A tryptophan on a helix of the target, preprotein translocase subunit SecB, marks this site, which also takes in the open edge of a neighbouring β-strand. The binder is a 65-residue minibinder. All structures here are computed, and every statement about binding is a prediction drawn from the modelled interface, not a measurement.

Target sequence: MKEKFKELLGLLQLADIRFMESHEAVVFYPEELEKGEQAEVKTGQAFANEDPAVNNGNLLFRIKYEINFAVRGKDYFKTQYVIAVIFTTSDLEKSLELLKDEKLKEVFIRQQLNRTLWTVLRGTVLDAFNRHSLKPLPLPWLM

Starting binder sequence: SLEEELKGLDPFFRELVEAALRSFGDPDAKVEIRHYEKDGQPYSSVRIENSEGDILVLTNHSEEN

Predicted complex (target, then binder):
């Protein structure tokens, strides 16, 4: 695992991150929270089983993120994003061979993209709150 | 330790929790991490209560595609 991961890391370079689908829905507009009431952020993620796709010699991975917001036990804002992550490779055949290992593939994507994807998604969700006229909550990650 | 418990989280979810701790939580914040299953799917939950009494719950799960 460690040696295969380093080999894969040496072959692939992040080229782009694209939003393929964006879905945002306000369920209701919550009133401001009182002291002792809780806000909740529910996240989920799914990876496409058929990844990577090959496109003009590049590798494309698709990740679906679900990020839902709740107050007082009820969801009030629901979001879903399908994100394409695109890598260039210095050796396509070797990259595809290494990526047949499903565990290596999952570890690579989860570890290599987490900070970048977090930064992009945080900005996207903050913008979504603004576009939907949702009041800022005490949600430190939206800062 | 909290640091070791955070390392056990999904990497994307860990970034969210750490961001919340930097901005929402304070040095005296109470943090509780739970792992559980619902309908056969693993979940992780982090509850942060700051010194002012504000409560943020962060939950993560992975779904099969």
């Amino acid at each position: 695992m460690k040696e295969k991961f380093k080999e894969l890391l040496g072959l692939l370079q992040l080229a782009d991150i694209r939003f393929m689908e964006s879905h945002e829905a306000v369920v209701f507009y919550p009133e401001e929270l009182e002291k002792g009431e809780q806000a909740e952020v529910k996240t989920g993620q799914a990876f496409a089983n058929e990844d990577p796709a090959v496109n003009n010699g590049n590798l494309l991975f698709r990740i679906k993120y679900e990020i839902n917001f709740a107050v007082r036990g009820k969801d009030y804002f629901k979001t879903q994003y399908v994100i394409a992550v695109i890598f260039t490779t210095s050796d396509l055949e070797k990259s595809l061979e290494l990526l047949k290992d499903e565990k290596l593939k999952e570890v690579f994507i989860r570890q290599q993209l987490n900070r970048t994807l977090w930064t992009v998604l945080r900005g996207t969700v903050l913008d979504a709150f603004n576009r939907h006229s949702l009041k800022p909550l005490p949600l430190p990650w939206l800062m | 330790s909290l640091e070791e418990e955070l390392k056990g989280l999904d990497p994307f979810f860990r970034e969210l929790v750490e961001a919340a701790l930097r901005s929402f939580g304070d040095p005296d914040a109470k943090v509780e991490i739970r792992h559980y299953e619902k309908d056969g799917q693993p979940y992780s939950s982090v509850r942060i209560e700051n010194s002012e009494g504000d409560i943020l719950v962060l939950t993560n799960h992975s779904e099969e595609n």

The binder's third strand pairs with the target strand from Ala39 to Gln45, and its tail continues toward target Phe47. From the binder's second helix, Phe12, Glu15, Leu16 and Ala19 gather around the tryptophan, target Trp118. Each step mutates the baseline, the best design so far, which at first is this starting binder.

Step 1 combines F24I, L58M and N60D, and the variant is predicted to bind less strongly than the baseline. Binder Phe24 rests on target Pro140, Leu58 on target Val41, and Asn60 hydrogen-bonds to target Thr43. Each replacement only grazes that partner, and binder His61 loses its backbone bond to target Gln45. Any of these losses could contribute, and the mutations are dropped.

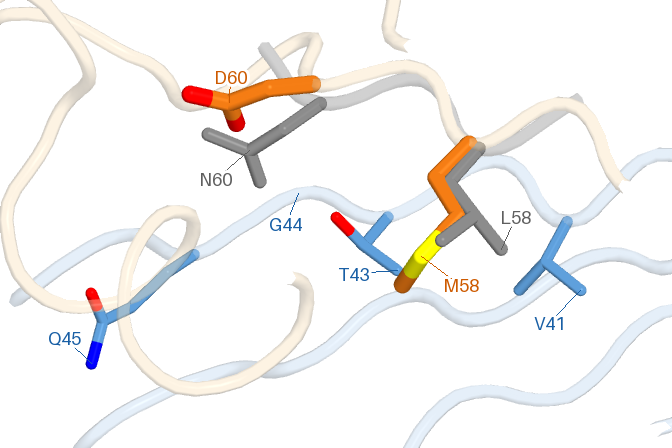
N60D and L58M beside target Val41 and Thr43, with old side chains gray, new ones orange and target residues blue. Dashes in these pictures mark polar contacts in a single prediction; the text counts only contacts that most of the models share.

In step 2, predicted binding with P11Q stays level. Proline and glutamine both lie against target Asn114 from the start of the binder's second helix, so the polar side chain seems to add little. Pro11 stays.

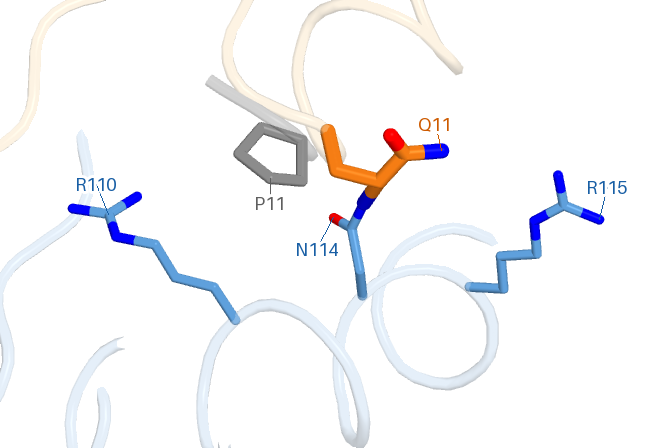
P11Q with target Arg110, Asn114 and Arg115.

Step 3 makes H61Y, which leaves modelled binding as it is. This strand position keeps its backbone bonds to target Thr43 and Gln45 and its contact with Gly44. Tyrosine trades histidine's additional hydrogen bond to the Thr43 backbone for one to target Glu66, apparently an even exchange, and is not adopted.

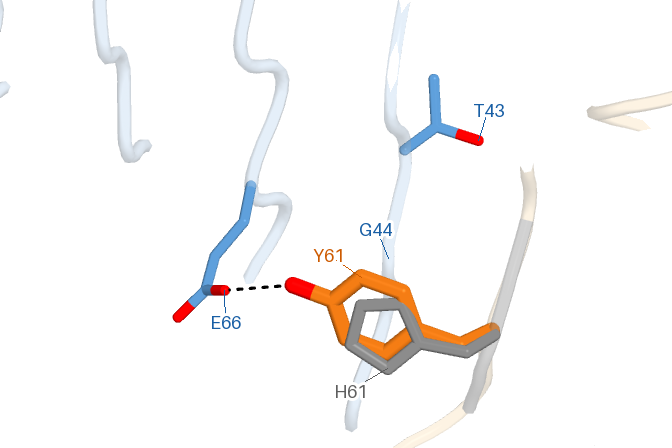
H61Y with target Thr43, Gly44 and Glu66.

After F12V, V57E and S62A in step 4, predicted binding is far worse than the baseline's. The variant cannot be placed reliably on the target, so only the old contacts offer clues. Valine is probably too small to replace binder Phe12 among target Tyr65, Trp118 and Leu121. Glutamate at 57 would sit beside the target's like-charged Glu40, and alanine lacks the hydroxyl with which binder Ser62 bonds to target Arg110. All are discarded.

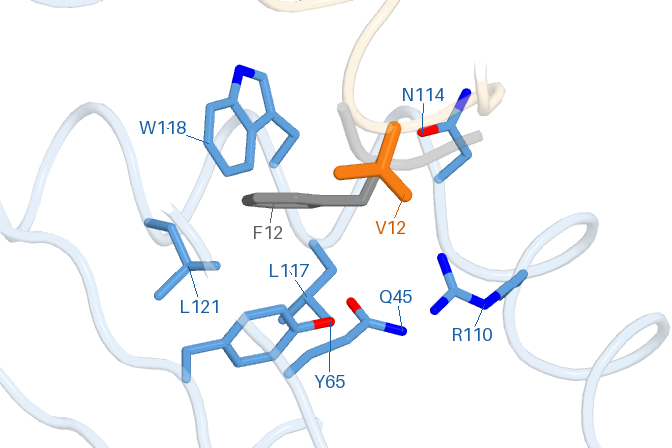
F12V with target residues including Tyr65, Leu117, Trp118 and Leu121.

E64M, in step 5, is computed to be favorable for binding. Glu64 in the binder's tail has no lasting contact, whereas methionine settles against target Phe47. Nearby, binder Glu63 gains a backbone bond to Phe47 and contact with target Ala46, while binder Ser62 meets target Gln45. A nonpolar side chain plausibly holds the tail down and extends the strand pairing. This variant becomes the baseline.

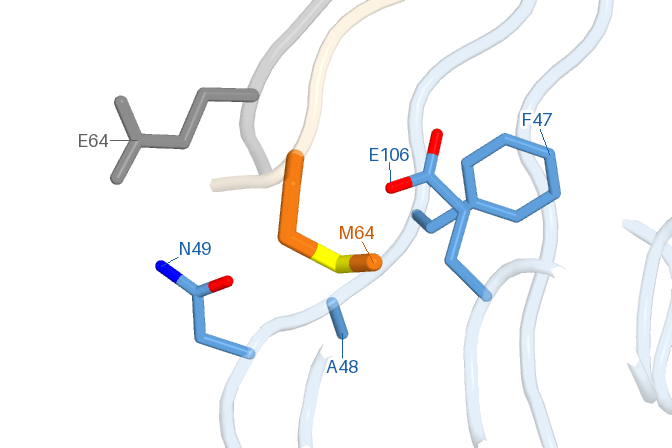
E64M near target Phe47 and Glu106, with the old binder laid onto the new pose.

Step 6 brings F13N, S62Q and M64N, a variant expected to bind less strongly than the baseline. Binder position 13 loses its faint contact with target Thr43, and Gln62 hydrogen-bonds to target Gln45 in place of Arg110. Asn64 still reaches target Phe47, though an amide may suit that ring less well than methionine does. The effects cannot be separated, and none is kept.

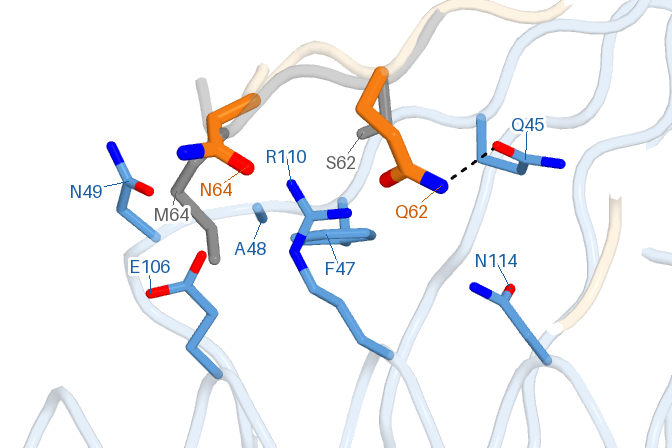
S62Q and M64N with target Gln45, Phe47 and Arg110.

Given S45T, V57I and H61T in step 7, predicted binding holds steady. Binder position 45, on the second strand, has no regular target partner either way. Ile57 reproduces valine's contacts, and Thr61 keeps the backbone bonds while giving up contact with target Gly44. The pairing appears to tolerate these β-branched residues, which generally suit strands. The baseline is unchanged.

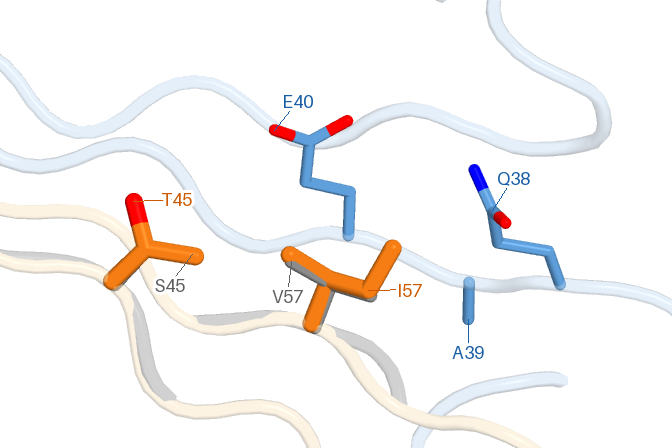
V57I and S45T, shown with target Gln38, Ala39 and Glu40.

Step 8 introduces E15Q, S23T and E63Q, which together leave computed binding where it is. Binder Gln15 still covers target Trp118 and also touches Arg115. Thr23 shifts a hydrogen bond from the backbone of target Pro140 to that of Trp141, and Gln63 pairs with the target strand just as glutamate does. The main contacts survive, and the mutations are not carried forward.

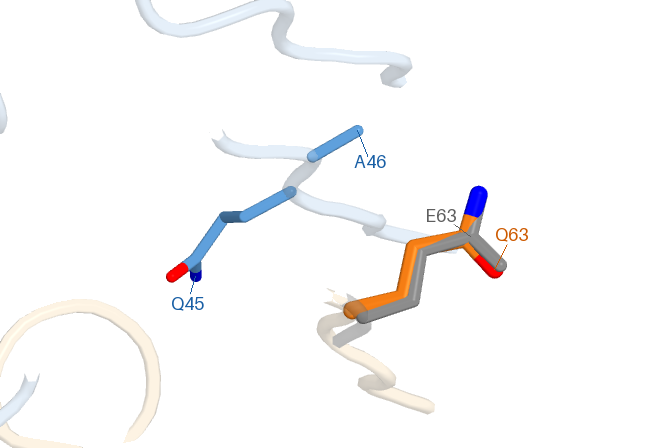
E63Q with target Gln45 and Ala46.

With F12L, I55E and S62E in step 9, modelled binding is far worse than that of the baseline. Binder Leu12 touches target Tyr65 and Trp118 but no longer reaches Leu121. Glu55 gains a hydrogen bond to target Gln38 while losing contact with Gly36. Glu62 gives up the bond to target Arg110 and lies near target Glu106. Poorer hydrophobic filling and charge repulsion are both plausible causes, and the baseline stands.

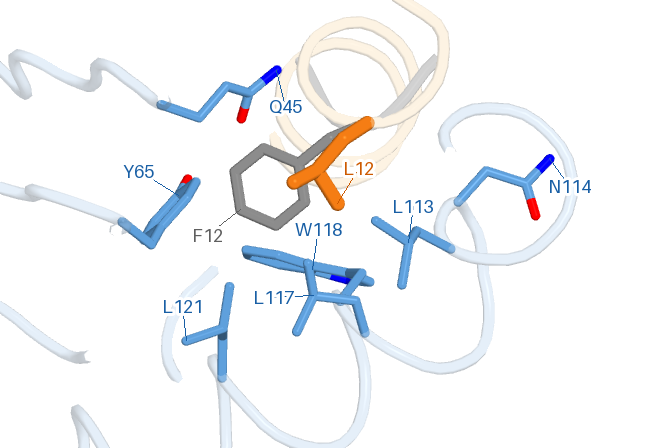
F12L among target Tyr65, Asn114, Trp118 and Leu121.

Step 10, E15R, is predicted to be neutral for binding. Arginine lies on target Trp118 as glutamate does, although its charge now sits near target Arg115, and binder Ala20 gains contact with target Pro140. The aliphatic stem at this helix position may matter more than its charge. The baseline keeps Glu15.

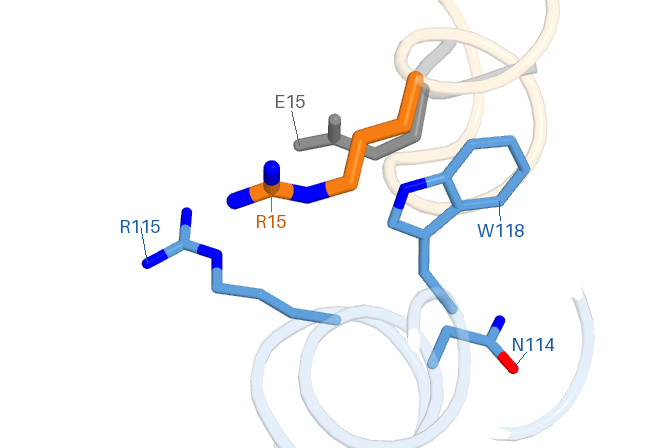
E15R with target Asn114, Arg115 and Trp118.

The N65M variant of step 11 is modelled to bind as strongly as the baseline. The binder's terminal residue retains its backbone bond to target Phe47, loses the one to Asn49 and picks up contact with Ala46. These changes seem to cancel, and the mutation is set aside.

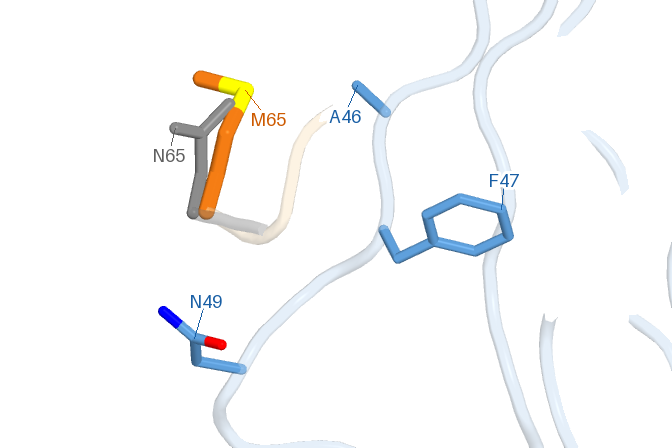
N65M with target Ala46, Phe47 and Asn49.

In step 12, with H61M, predicted binding drops. Methionine leans on target Lys42 instead of Gly44, and the backbone bond to target Gln45 disappears. At the strand's other end, binder Gly53 unpairs from target Gly36, and binder Glu52 and Asp54 lose their salt bridges to target Lys35. Since tyrosine is tolerated here, disturbed pairing is a likelier cause than bulk. His61 stays.

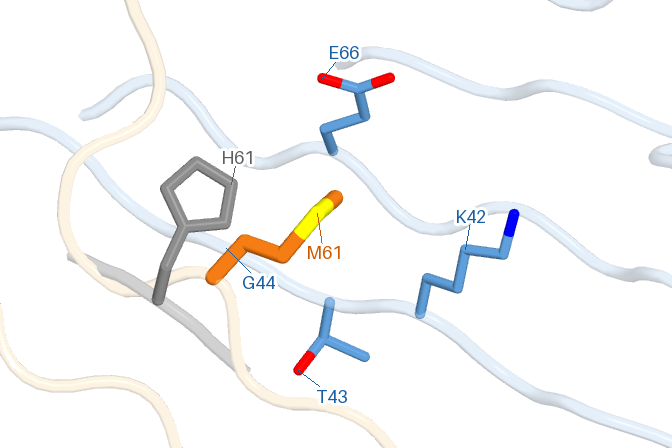
H61M with target Lys42, Thr43 and Gly44.

Step 13 applies V57I, H61V and M64K, whose computed effect is to weaken binding. Binder Ile57 and Val61 keep their backbone bonds. The new lysine leaves target Phe47 for a salt bridge with target Glu106, and binder Glu63 and Asn65 both lose their backbone bonds to Phe47. A displaced tail would fit step 5, though this variant does not isolate it. The set is dropped.

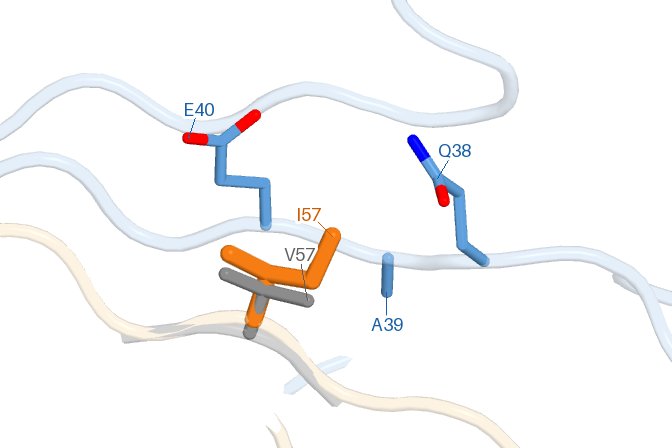
V57I with target Gln38, Ala39 and Glu40.

After F12P, V57I and H61T in step 14, expected binding is worse than the baseline's. Binder Pro12 touches only target Asn114, abandoning Tyr65, Trp118 and Leu121. Binder Glu15 also comes off Trp118, and Thr61 lacks the backbone bond to target Gln45. Because the two strand mutations are tolerated in step 7, suspicion falls on replacing the aromatic ring with proline. The baseline remains.

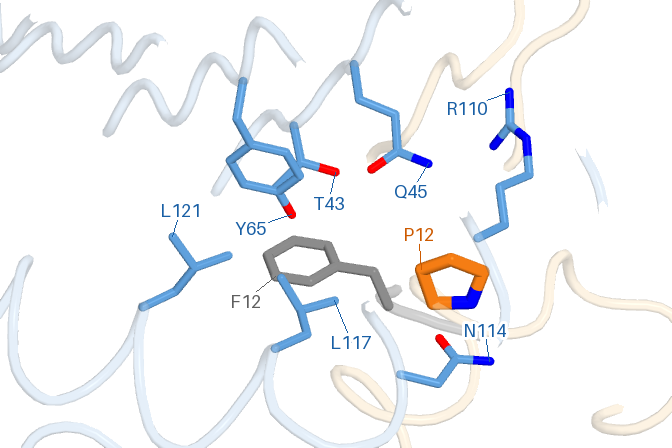
F12P with target Tyr65, Asn114, Leu117 and Leu121.

Step 15 joins E15R, D54N and N60H, a combination predicted to be favorable for binding. Binder His60 preserves asparagine's hydrogen bonds to target Thr43 and Gln45 and adds packing against Gln45. Arg15 stays on target Trp118, while Asn54 gives up the salt bridge to target Lys35. Along the binder helix, Phe12, Ala20 and Ser23 gain contacts with target Trp141, Pro140 and Met143, respectively. E15R is neutral alone, so His60 is a plausible contributor, but it is not tested separately. All three enter the baseline.

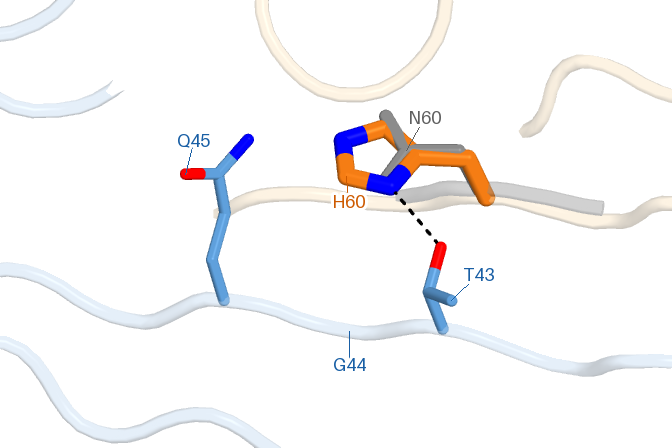
N60H with target Thr43, Gly44 and Gln45.

Step 16 makes P11N, and the variant is predicted to bind about as strongly as the baseline. Binder Pro11 now rests on target Gln111, whereas asparagine only brushes target Arg110, Gln111 and Asn114. As in step 2, this side chain seems to matter little, and proline is retained.

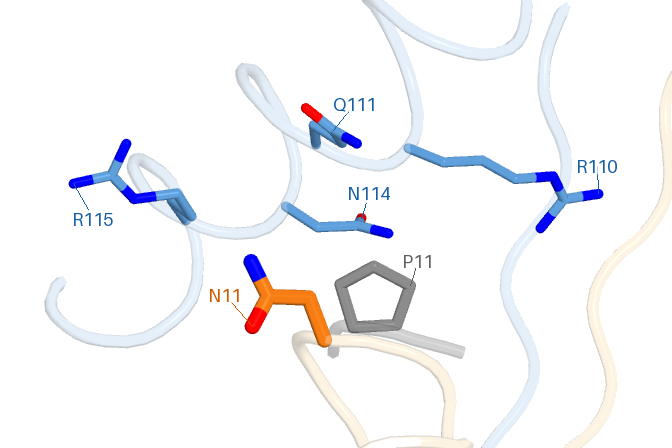
P11N with target Arg110, Gln111 and Asn114.

Given K7E, N50D and H61N in step 17, modelled binding rises. Binder positions 7, in the first helix, and 50, in the second strand, have no persistent target contact before or after. Asn61 keeps the backbone bonds to target Thr43 and Gln45 but loses contact with Gly44. Elsewhere, binder Phe12 exchanges target Trp141 for Leu117, Arg15 reaches target Asn114, and Glu52 regains its salt bridge to target Lys35. Contacts at the mutated positions do not explain the gain. All three mutations are kept.

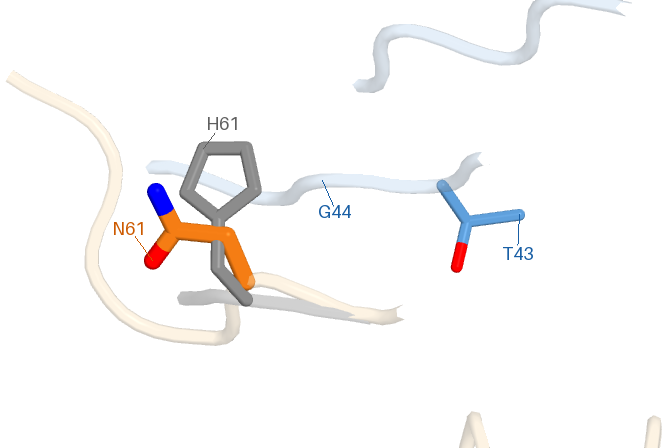
H61N with target Thr43 and Gly44.

That variant is the best design overall. It carries K7E, E15R, N50D, D54N, N60H, H61N and E64M, has a confidently modelled interface, and is predicted to bind far better than the starting binder.

Final binder sequence: SLEEELEGLDPFFRRLVEAALRSFGDPDAKVEIRHYEKDGQPYSSVRIEDSEGNILVLTHNSEMN

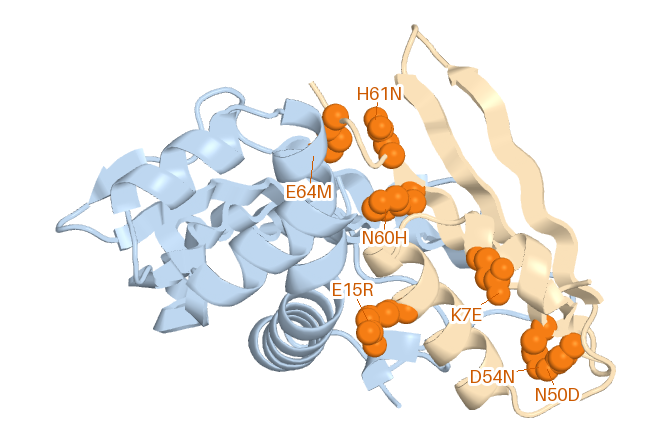
The whole final complex, with the target pale blue, the binder pale orange and side chains that differ from the start as orange spheres.

The predictions favor a binder that covers the target's hydrophobic patch while pairing along its strand edge. On the helix, they favor a large aromatic side chain at position 12, where phenylalanine spans target Tyr65, Leu117, Trp118 and Leu121. Every variant replacing it fares worse, though always alongside other mutations. Nonpolar binder Leu16, Ala19 and Ala20 extend the cover over target Trp118 and Pro140. Position 15 accepts long side chains of either charge or none, and position 11 is tolerant.

On the strand, they favor continuous backbone pairing from binder position 55 through 61, with nonpolar side chains at 55 to 58 and a residue at 60, such as histidine, that can hydrogen-bond to target Thr43. Position 61 accepts several polar residues that preserve the backbone bond to target Gln45. In the tail, they favor serine at 62 and methionine at 64, the only mutation to improve predicted binding by itself. In the final model that methionine has shifted from target Phe47 to target Gly44, Gln45, Ala46, Lys64 and Glu66, so its value may lie in flexible packing along the strand.

The predictions argue against methionine at binder position 61 and, less certainly because the mutations come in groups, against smaller side chains at 12, acidic ones at 55, 57, 60 or 62, and asparagine or lysine at 64.